The target was sulfhydryl oxidase from saccharomyceta.

Target sequence: MAKEKSKGPNGAVASTPNTSTSATFPEQPADCPPDVEQLGRSSWTLLHSITGNYPVRPSPQLQDDTRRFMYTFSKLYPCWTCAEDFQRWLSEDKNAPRVSSREEFGRWMCEAHNAVNEKLGKNQFDCNKWEERWRTGWKDGRCDF

Starting minibinder sequence: MSEEESAEVFLRYLLEKMERLSEAIKKAEKEGDEVALYSFERNFRWFFRAYIAVANGEFDDDGVWF

Backbone model:
Amino acid sequence: MAKEKSKGPNGAVASTPNTSTSATFPEQPADCPPDVEQLGRSSWTLLHSITGNYPVRPSPQLQDDTRRFMYTFSKLYPCWTCAEDFQRWLSEDKNAPRVSSREEFGRWMCEAHNAVNEKLGKNQFDCNKWEERWRTGWKDGRCDF
Amino acid sequence: MSEEESAEVFLRYLLEKMERLSEAIKKAEKEGDEVALYSFERNFRWFFRAYIAVANGEFDDDGVWF
């Protein structure tokens, strides 16, 4: 069962009824604790959105707060084995959060996501496109409203 | 990477997480840590169901697995 929608722009928006195109197991009702997949998807949406809203030239204090946030987030993430993996990845010097500008932080978040994608056997996202994906929308205009 | 290679990588990842959680569950039981136990068992069940789904050919590589 997908997340329930009671109403949309057209008065009634049902979940897509096409179950033959995607092989997933049923989701919990929307008012239940999130599962691993729901948590992960929501968390990446939040994290990437944070990078899209990050200043081009962040203050030194914001940079320190953002760096601290990333390490604290990795400790609090409520999937223990997922959090352990992320903490281990963060502990390597080459993977320290790059928070000196929006461009650096957005690109770094894309790299973090790709590190997880690699562990999951997923394709890599082209990190040159992170801003189109998460801040401005695609250049073909499909996100223009 | 081919879809078969991607699915195999994911199956190995899921198995690893189940093994790690099984160890953590045994420890939480021994220590009487009921909060951790509840969390670990919920996560274990999700990884188990994902493993079964992927093993039955239900792999989705569009980013929905977290």
């Amino acid at each position: 069962m997908a997340k329930e929608k009671s109403k949309g722009p057209n008065g009634a928006v049902a979940s897509t009824p096409n179950t033959s195109t995607s092989a997933t197991f049923p989701e919990q009702p929307a008012d239940c604790p999130p599962d691993v997949e729901q948590l992960g998807r929501s968390s990446w949406t939040l994290l990437h959105s944070i990078t899209g809203n990050y200043p081009v030239r962040p203050s030194p204090q914001l940079q320190d707060d953002t760096r601290r946030f990333m390490y604290t987030f990795s400790k609090l993430y409520p999937c223990w084995t997922c959090a352990e993996d992320f903490q281990r990845w963060l502990s390597e010097d080459k993977n320290a959060p790059r928070v000196s500008s929006r461009e650096e932080f957005g690109r770094w978040m894309c790299e973090a996501h790709n590190a997880v994608n690699e562990k999951l056997g997923k394709n890599q996202f082209d990190c040159n496109k992170w801003e189109e994906r998460w801040r401005t929308g695609w250049k073909d205009g499909r996100c223009d409203f | 990477m081919s879809e078969e290679e991607s699915a195999e990588v994911f199956l190995r990842y899921l198995l690893e997480k189940m093994e790690r959680l099984s160890e953590a569950i045994k420890k939480a039981e021994k220590e009487g840590d009921e909060v951790a136990l509840y969390s670990f068992e919920r996560n274990f069940r999700w990884f188990f169901r994902a493993y079964i789904a992927v093993a039955n050919g239900e792999f989705d590589d569009d980013g929905v697995w977290f």

All structures and binding outcomes described here were predicted by a model, and none was measured in an experiment.

The first candidate changed binder serine 6 to tyrosine and lysine 17 to glutamine, and produced looser predicted binding than its parent, the starting design. Tyr6 lay against target Gly121 and Lys122 but gave up serine's hydrogen bond to the Gly121 backbone. Gln17 hydrogen-bonded to target Thr81 but could not keep lysine's salt bridge with Asp85. Either loss on the first helix could have been responsible, and neither substitution was kept.

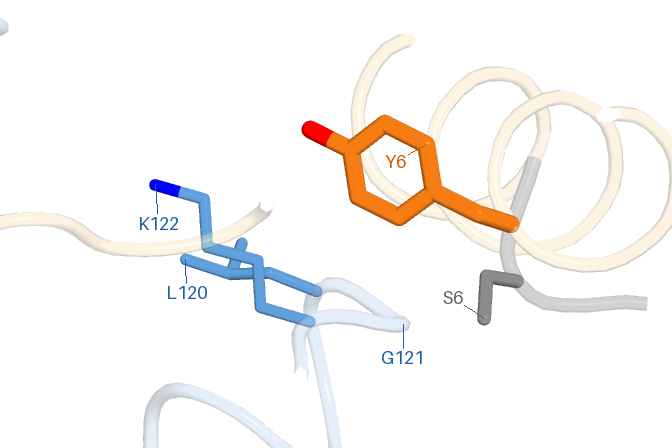
Serine 6 to tyrosine near target Gly121 and Lys122, with the old side chain gray, the new one orange and target residues blue. In every panel, a dashed line is a polar contact in that particular model; the text counts only contacts that most of the models share.

Modelling valine 64 to alanine in the binder's C-terminal loop suggested unchanged binding. Valine had only grazed target Glu37, Arg41 and Lys122, whereas alanine made a backbone hydrogen bond to Arg41 in a shifted pose. That gain may have been offset as binder Arg42 and Phe47 lost contact with target Gln28 and Val36, respectively. The parent stayed.

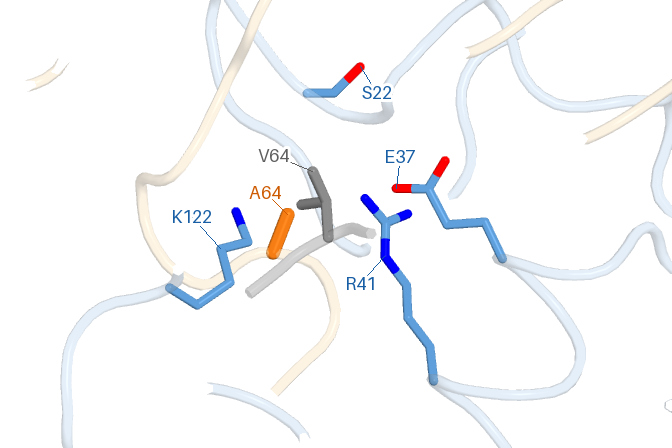
Valine 64 to alanine beside target Glu37, Arg41 and Lys122.

With phenylalanine 10 to tyrosine and glutamate 58 to glutamine, the binder was predicted to be on par with the parent, which was retained. Either aromatic ring at position 10 rested on target Leu120. In the loop, position 58 went from brushing target Ala23 to packing against Thr24, with no evident net benefit.

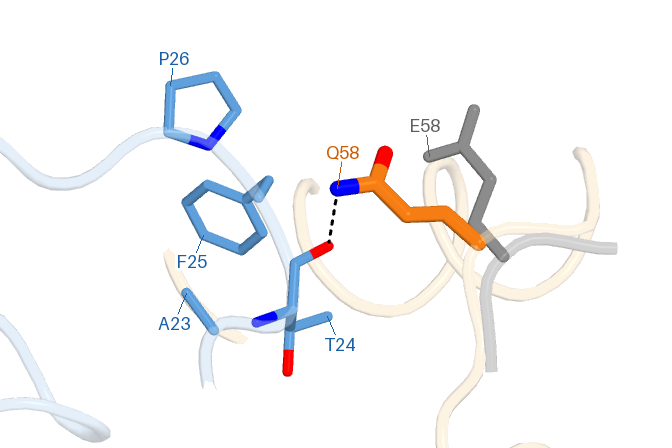
Glutamate 58 to glutamine near target Ala23, Thr24 and Phe25.

When alanine 24 to tyrosine and phenylalanine 66 to valine were introduced, the modelled complex was weaker. Tyr24 kept alanine's contact with target Trp80 and also reached Thr81. Val66 left the patch that phenylalanine had covered, target Val36, Glu37, Gly40 and Leu120, for Phe125 and Trp134. Added bulk beside Trp80 and loss of the terminal ring were both plausible causes, and the pair was dropped.

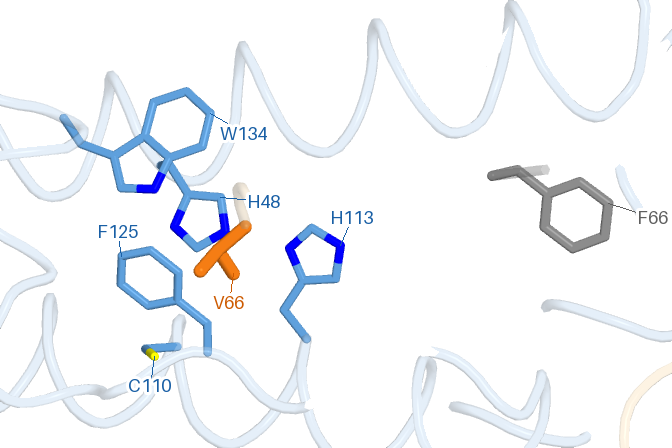
Phenylalanine 66 to valine near target Phe125 and Trp134, with the old binder laid onto the new pose.

Changing phenylalanine 10 to methionine and tryptophan 65 to tyrosine produced computed binding equivalent to the parent's. Methionine, flexible and hydrophobic, preserved the contact with target Leu120. The pose moved, and where tryptophan had skimmed target Glu37 and Lys122, Tyr65 settled against both and Leu120, adding a backbone hydrogen bond to Trp44. The fuller contact brought no apparent advantage, and the parent remained.

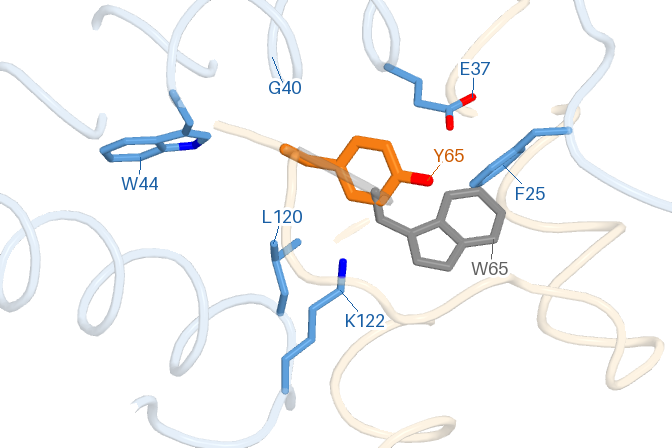
Tryptophan 65 to tyrosine among target Glu37, Trp44, Leu120 and Lys122, with the old binder overlaid on the new pose.

The prediction for arginine 42 to glutamine and tryptophan 46 to tyrosine suggested poorer binding. From the second helix, Arg42 had hydrogen-bonded to target Gln28 and the backbone of Pro33 and Pro34, while the shorter glutamine found no lasting partner. Tyr46 still covered target Phe25, Asp35, Val36 and Glu37, and added a hydrogen bond to Glu37. This pointed to the arginine as the costlier loss, though it was not tested alone. Both substitutions were discarded.

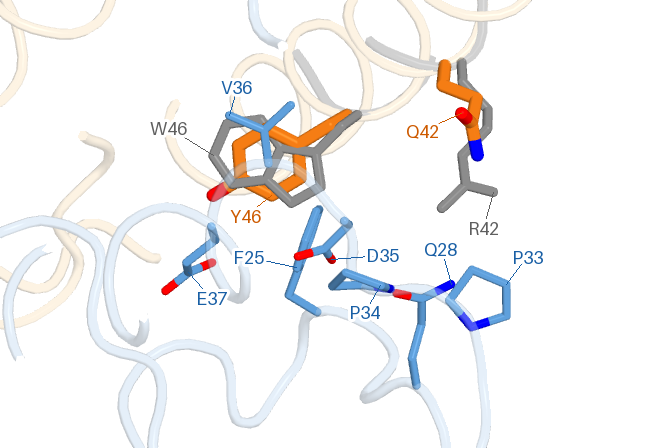
Arginine 42 to glutamine and tryptophan 46 to tyrosine beside target Phe25, Gln28 and Pro33 through Glu37.

A candidate carrying valine 9 to glutamine and phenylalanine 10 to tryptophan was predicted to be a far poorer binder than the parent, and was set aside. Val9 and Phe10 had sat against target Gly121 and Leu120. The new binder could not be placed reliably, so its contacts offered no explanation. A polar side chain at 9 or an oversized ring at 10 may have spoiled a close fit.

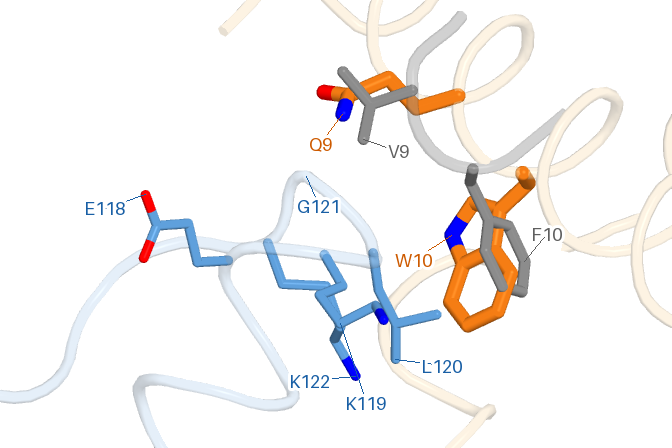
Valine 9 to glutamine and phenylalanine 10 to tryptophan, with target Leu120 and Gly121.

When lysine 17 to leucine and glutamate 58 to isoleucine were introduced, the predicted complex was about as tight as before, and the parent stood. Leu17 kept the packing on target Thr81 without the salt bridge to Asp85, which instead took a hydrogen bond from binder Tyr13. Ile58 lay on target Thr24. The salt bridge thus seemed replaceable, at least when other contacts formed.

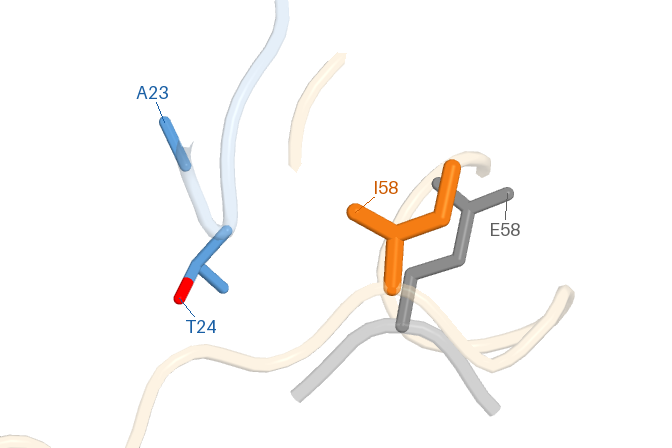
Glutamate 58 to isoleucine beside target Ala23 and Thr24.

Leucine 21 to glutamine with glutamate 58 to aspartate produced looser modelled binding than the parent and was not kept. Position 21 traded packing against target Thr81 for a hydrogen bond to Trp80, while Asp58 remained at the fringe, just reaching Thr24. Lost hydrophobic contact at 21 seemed the likelier cause, since a polar group must shed water to enter an interface.

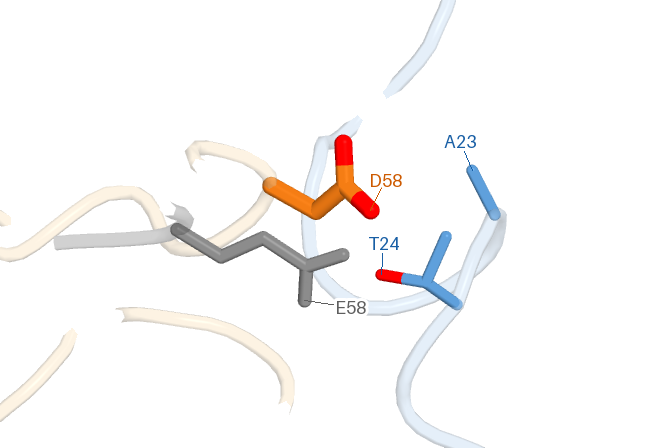
Glutamate 58 to aspartate near target Ala23 and Thr24.

Modelling phenylalanine 48 to tyrosine and valine 64 to isoleucine suggested unchanged binding. Neither ring at 48 engaged the target consistently. In an altered pose, the larger Ile64 leaned on target Arg41, and binder Ala53 met target Phe25. These additions apparently counted for little, and the parent was retained.

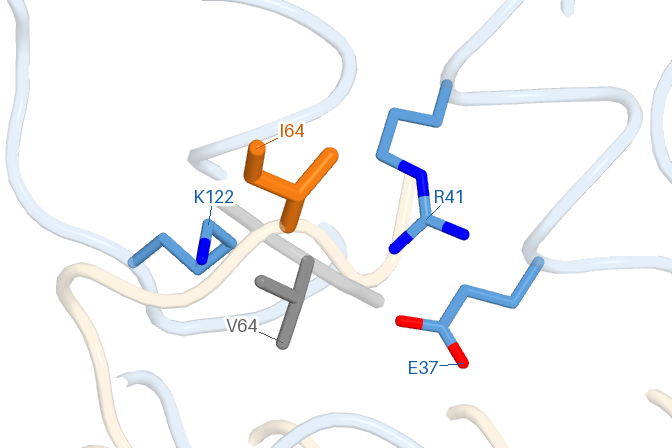
Valine 64 to isoleucine near target Glu37, Arg41 and Lys122.

With asparagine 43 to glutamate, the candidate was predicted to be a better binder than the parent. Asparagine, on the second helix, had rested on target Val36. As the pose shifted, glutamate packed against target Cys79 and Trp80 and hydrogen-bonded to the backbone of Trp80 and Thr81, as well as to the Thr81 side chain. Its extra reach probably let the carboxylate accept bonds from a cluster of backbone amides and a hydroxyl. Binder Leu21 also gained contact with target Trp80. This candidate became the parent.

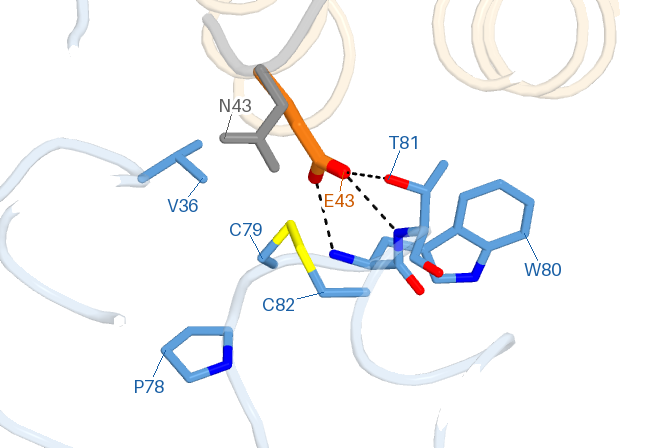
Asparagine 43 to glutamate with target Val36, Cys79, Trp80 and Thr81.

When phenylalanine 40 to histidine and glycine 63 to asparagine were added, the computed binding was no different. Histidine kept a ring against target Trp80, while Asn63 lost glycine's faint contacts with target Asn117 and Asn123. The binder moved and its Trp46 came off target Phe25, at no evident net cost. Neither substitution was carried forward.

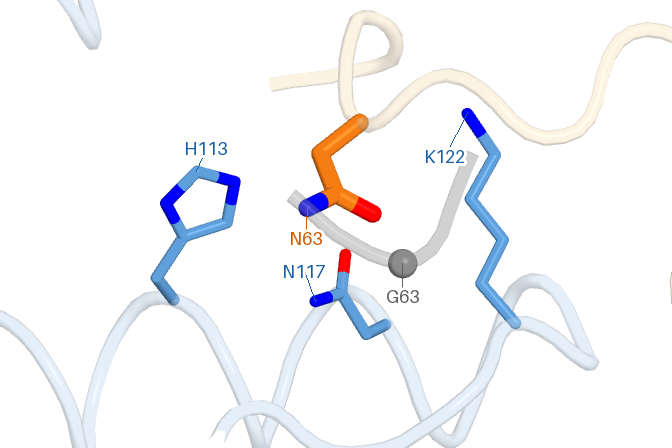
Glycine 63 to asparagine near target His113, Asn117 and Lys122, with the old binder laid onto the new pose.

Aspartate 62 to asparagine produced predicted binding equivalent to the parent's. Although the pose changed, both side chains only brushed target Lys122, so the negative charge seemed to contribute little in this arrangement of the loop. The parent stayed.

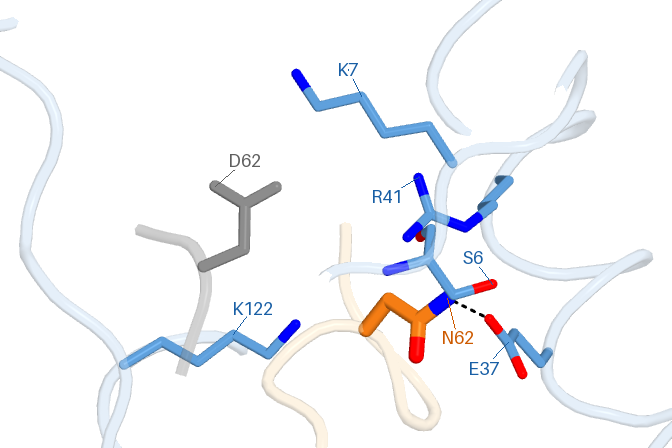
Aspartate 62 to asparagine near target Arg41 and Lys122, with the old binder overlaid on the new pose.

The prediction for phenylalanine 66 to isoleucine suggested unchanged binding, and the phenylalanine was kept. In this parent, Phe66 lay on target His113 and made a backbone hydrogen bond to Arg133. Isoleucine moved to target Val36 and Leu120, suggesting that the binder's terminus could use either surface about equally well.

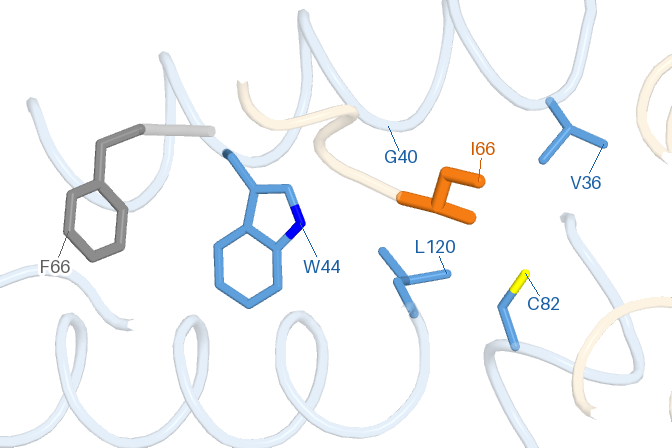
Phenylalanine 66 to isoleucine near target Val36, Trp44 and Leu120, with the old binder laid onto the new pose.

A candidate with valine 9 to tyrosine and alanine 24 to valine was predicted to be a far poorer binder, and was dropped. Tyr9 still met target Gly121 and Val24 still met Trp80, but the pose shifted and binder Leu21 lost its hold on target Trp80. Larger side chains at these close contacts may have pushed the first helix out of place. Each position had already been enlarged in a losing pair, though neither was tested alone.

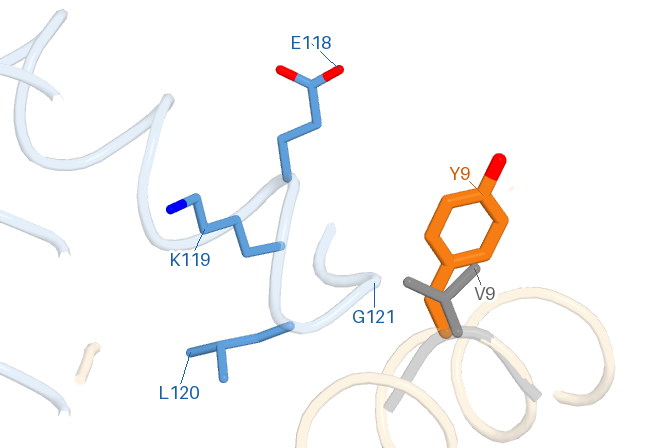
Valine 9 to tyrosine beside target Lys119, Leu120 and Gly121.

When tyrosine 13 to alanine and tryptophan 65 to lysine were introduced, the modelled complex was tighter. Both positions lost contact: Ala13 scarcely reached target Lys119 and Leu120, where tyrosine had packed, and Lys65 only grazed target His113, where tryptophan had covered Arg41, His113 and Lys122. In the new pose, however, binder Phe10 reached target Lys122, binder Lys17 hydrogen-bonded to target Thr81, and binder Phe66 met target Cys110. Removing one or both large rings may have let other residues seat better. The pair went forward as the new parent.

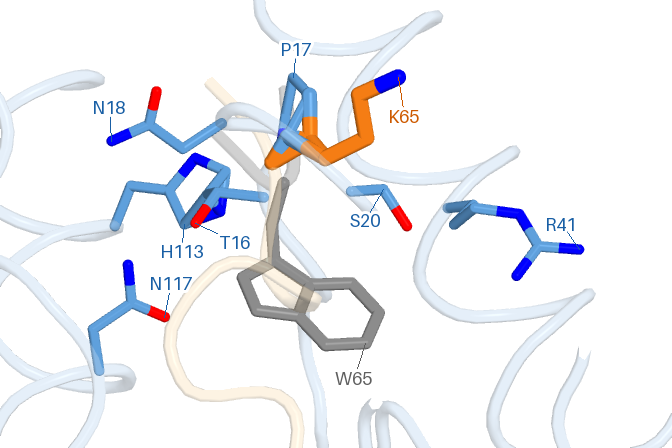
Tryptophan 65 to lysine near target Arg41, His113 and Asn117.

Aspartate 61 to proline with aspartate 62 to asparagine produced tighter predicted binding than the parent. As the pose adjusted, position 61 exchanged a backbone-to-backbone hydrogen bond with target Asn123 for packing against Lys122. Asn62 kept aspartate's hydrogen bond to target Asn123 and also packed against it. Proline may have stiffened the loop in a useful shape. Asn62 alone had been neutral, but in an earlier parent, so the credit could not be divided. Both were carried forward.

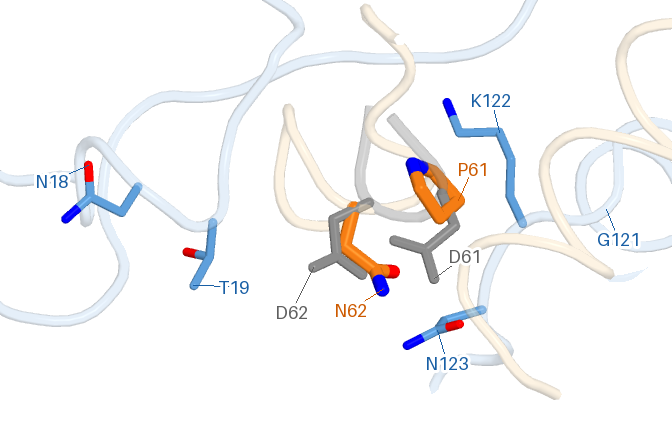
Aspartate 61 to proline and aspartate 62 to asparagine beside target Lys122 and Asn123.

Modelling valine 9 to threonine and lysine 17 to serine suggested poorer binding, so the parent remained. Threonine, close to valine in shape, stayed on target Gly121. Serine still touched target Thr81 but lost both the hydrogen bond to it and the salt bridge with Asp85. The shifted pose also put binder Arg20 near the like charge of target Lys119. Shortening residue 17 seemed the more probable cause.

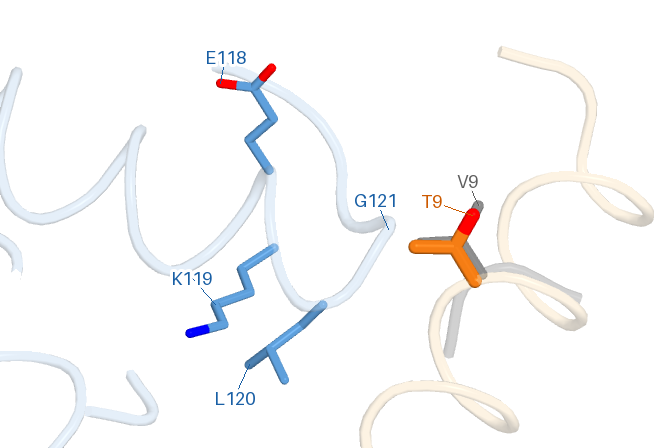
Valine 9 to threonine near target Lys119, Leu120 and Gly121.

With valine 9 to threonine and phenylalanine 66 to isoleucine, the binder was predicted to be on par with the parent, which was kept. Thr9 again sat on target Gly121. Ile66 left phenylalanine's site among target His48, Cys110, His113 and Phe125 for Leu120, perhaps compensated by binder Val64 and Lys65 meeting target Glu37 and Arg41. The tolerance of Thr9 here strengthened the case against Ser17 in the preceding candidate.

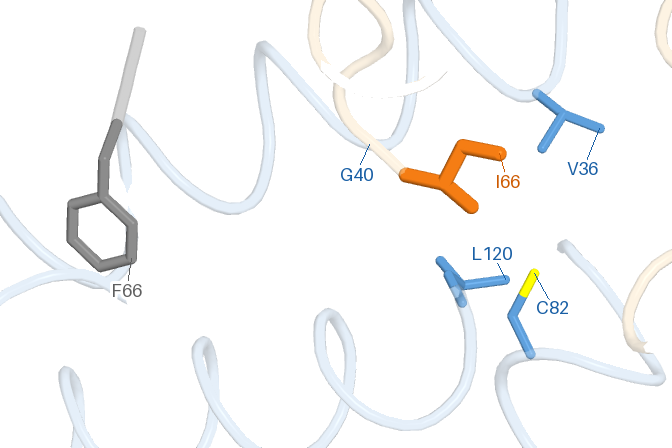
Phenylalanine 66 to isoleucine near target Val36, Gly40 and Leu120, with the old binder overlaid on the new pose.

The best design combined tyrosine 13 to alanine, asparagine 43 to glutamate, aspartate 61 to proline, aspartate 62 to asparagine and tryptophan 65 to lysine. It was predicted to bind far better than the starting design, with a confidently modelled interface.

Final sequence: MSEEESAEVFLRALLEKMERLSEAIKKAEKEGDEVALYSFEREFRWFFRAYIAVANGEFDPNGVKF

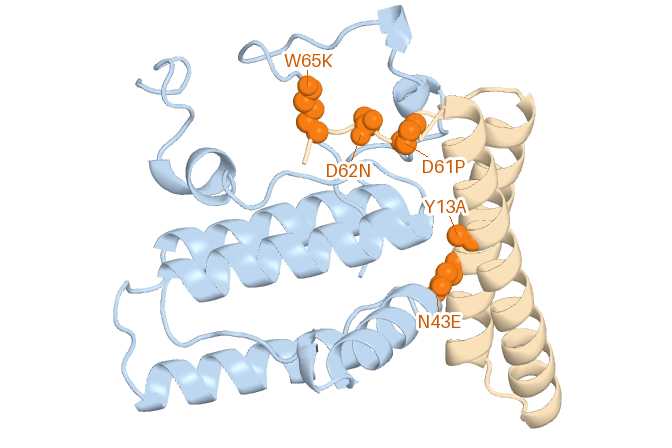
The final complex, with the target pale blue, the binder pale orange and the side chains that differ from the start as orange spheres.

The predictions favored a binder anchored around target Trp80 and Thr81. Glutamate at binder position 43, hydrogen-bonded to both, was the only gain traced to a single substitution. Binder Leu21, Ala24 and Phe40 supplied the surrounding packing, while Lys17 and Arg20 formed salt bridges with the target's acidic Glu84 and Asp85 patch. Position 17 appeared to suit lysine or leucine, which both offer an aliphatic surface, better than glutamine or serine.

At target Leu120 and Gly121, the models favored a compact valine or threonine at binder position 9 and phenylalanine, tyrosine or methionine at 10, with Ser6 bonded to the target backbone. Binder Trp46 and Phe47 provided aromatic cover around target Val36. In the binder's loop, Pro61 with Asn62 suited target Lys122 and Asn123, and position 66 accepted phenylalanine or isoleucine. Alanine at 13 together with lysine at 65 was preferred over the original aromatic pair.

The predictions argued against extra bulk at binder positions 9 and 24, a polar residue at 21, and glutamine at 42 with tyrosine at 46, though each warning rested on paired substitutions. Added loop contacts at 58, 64 and 65 did not on their own signal better predicted binding.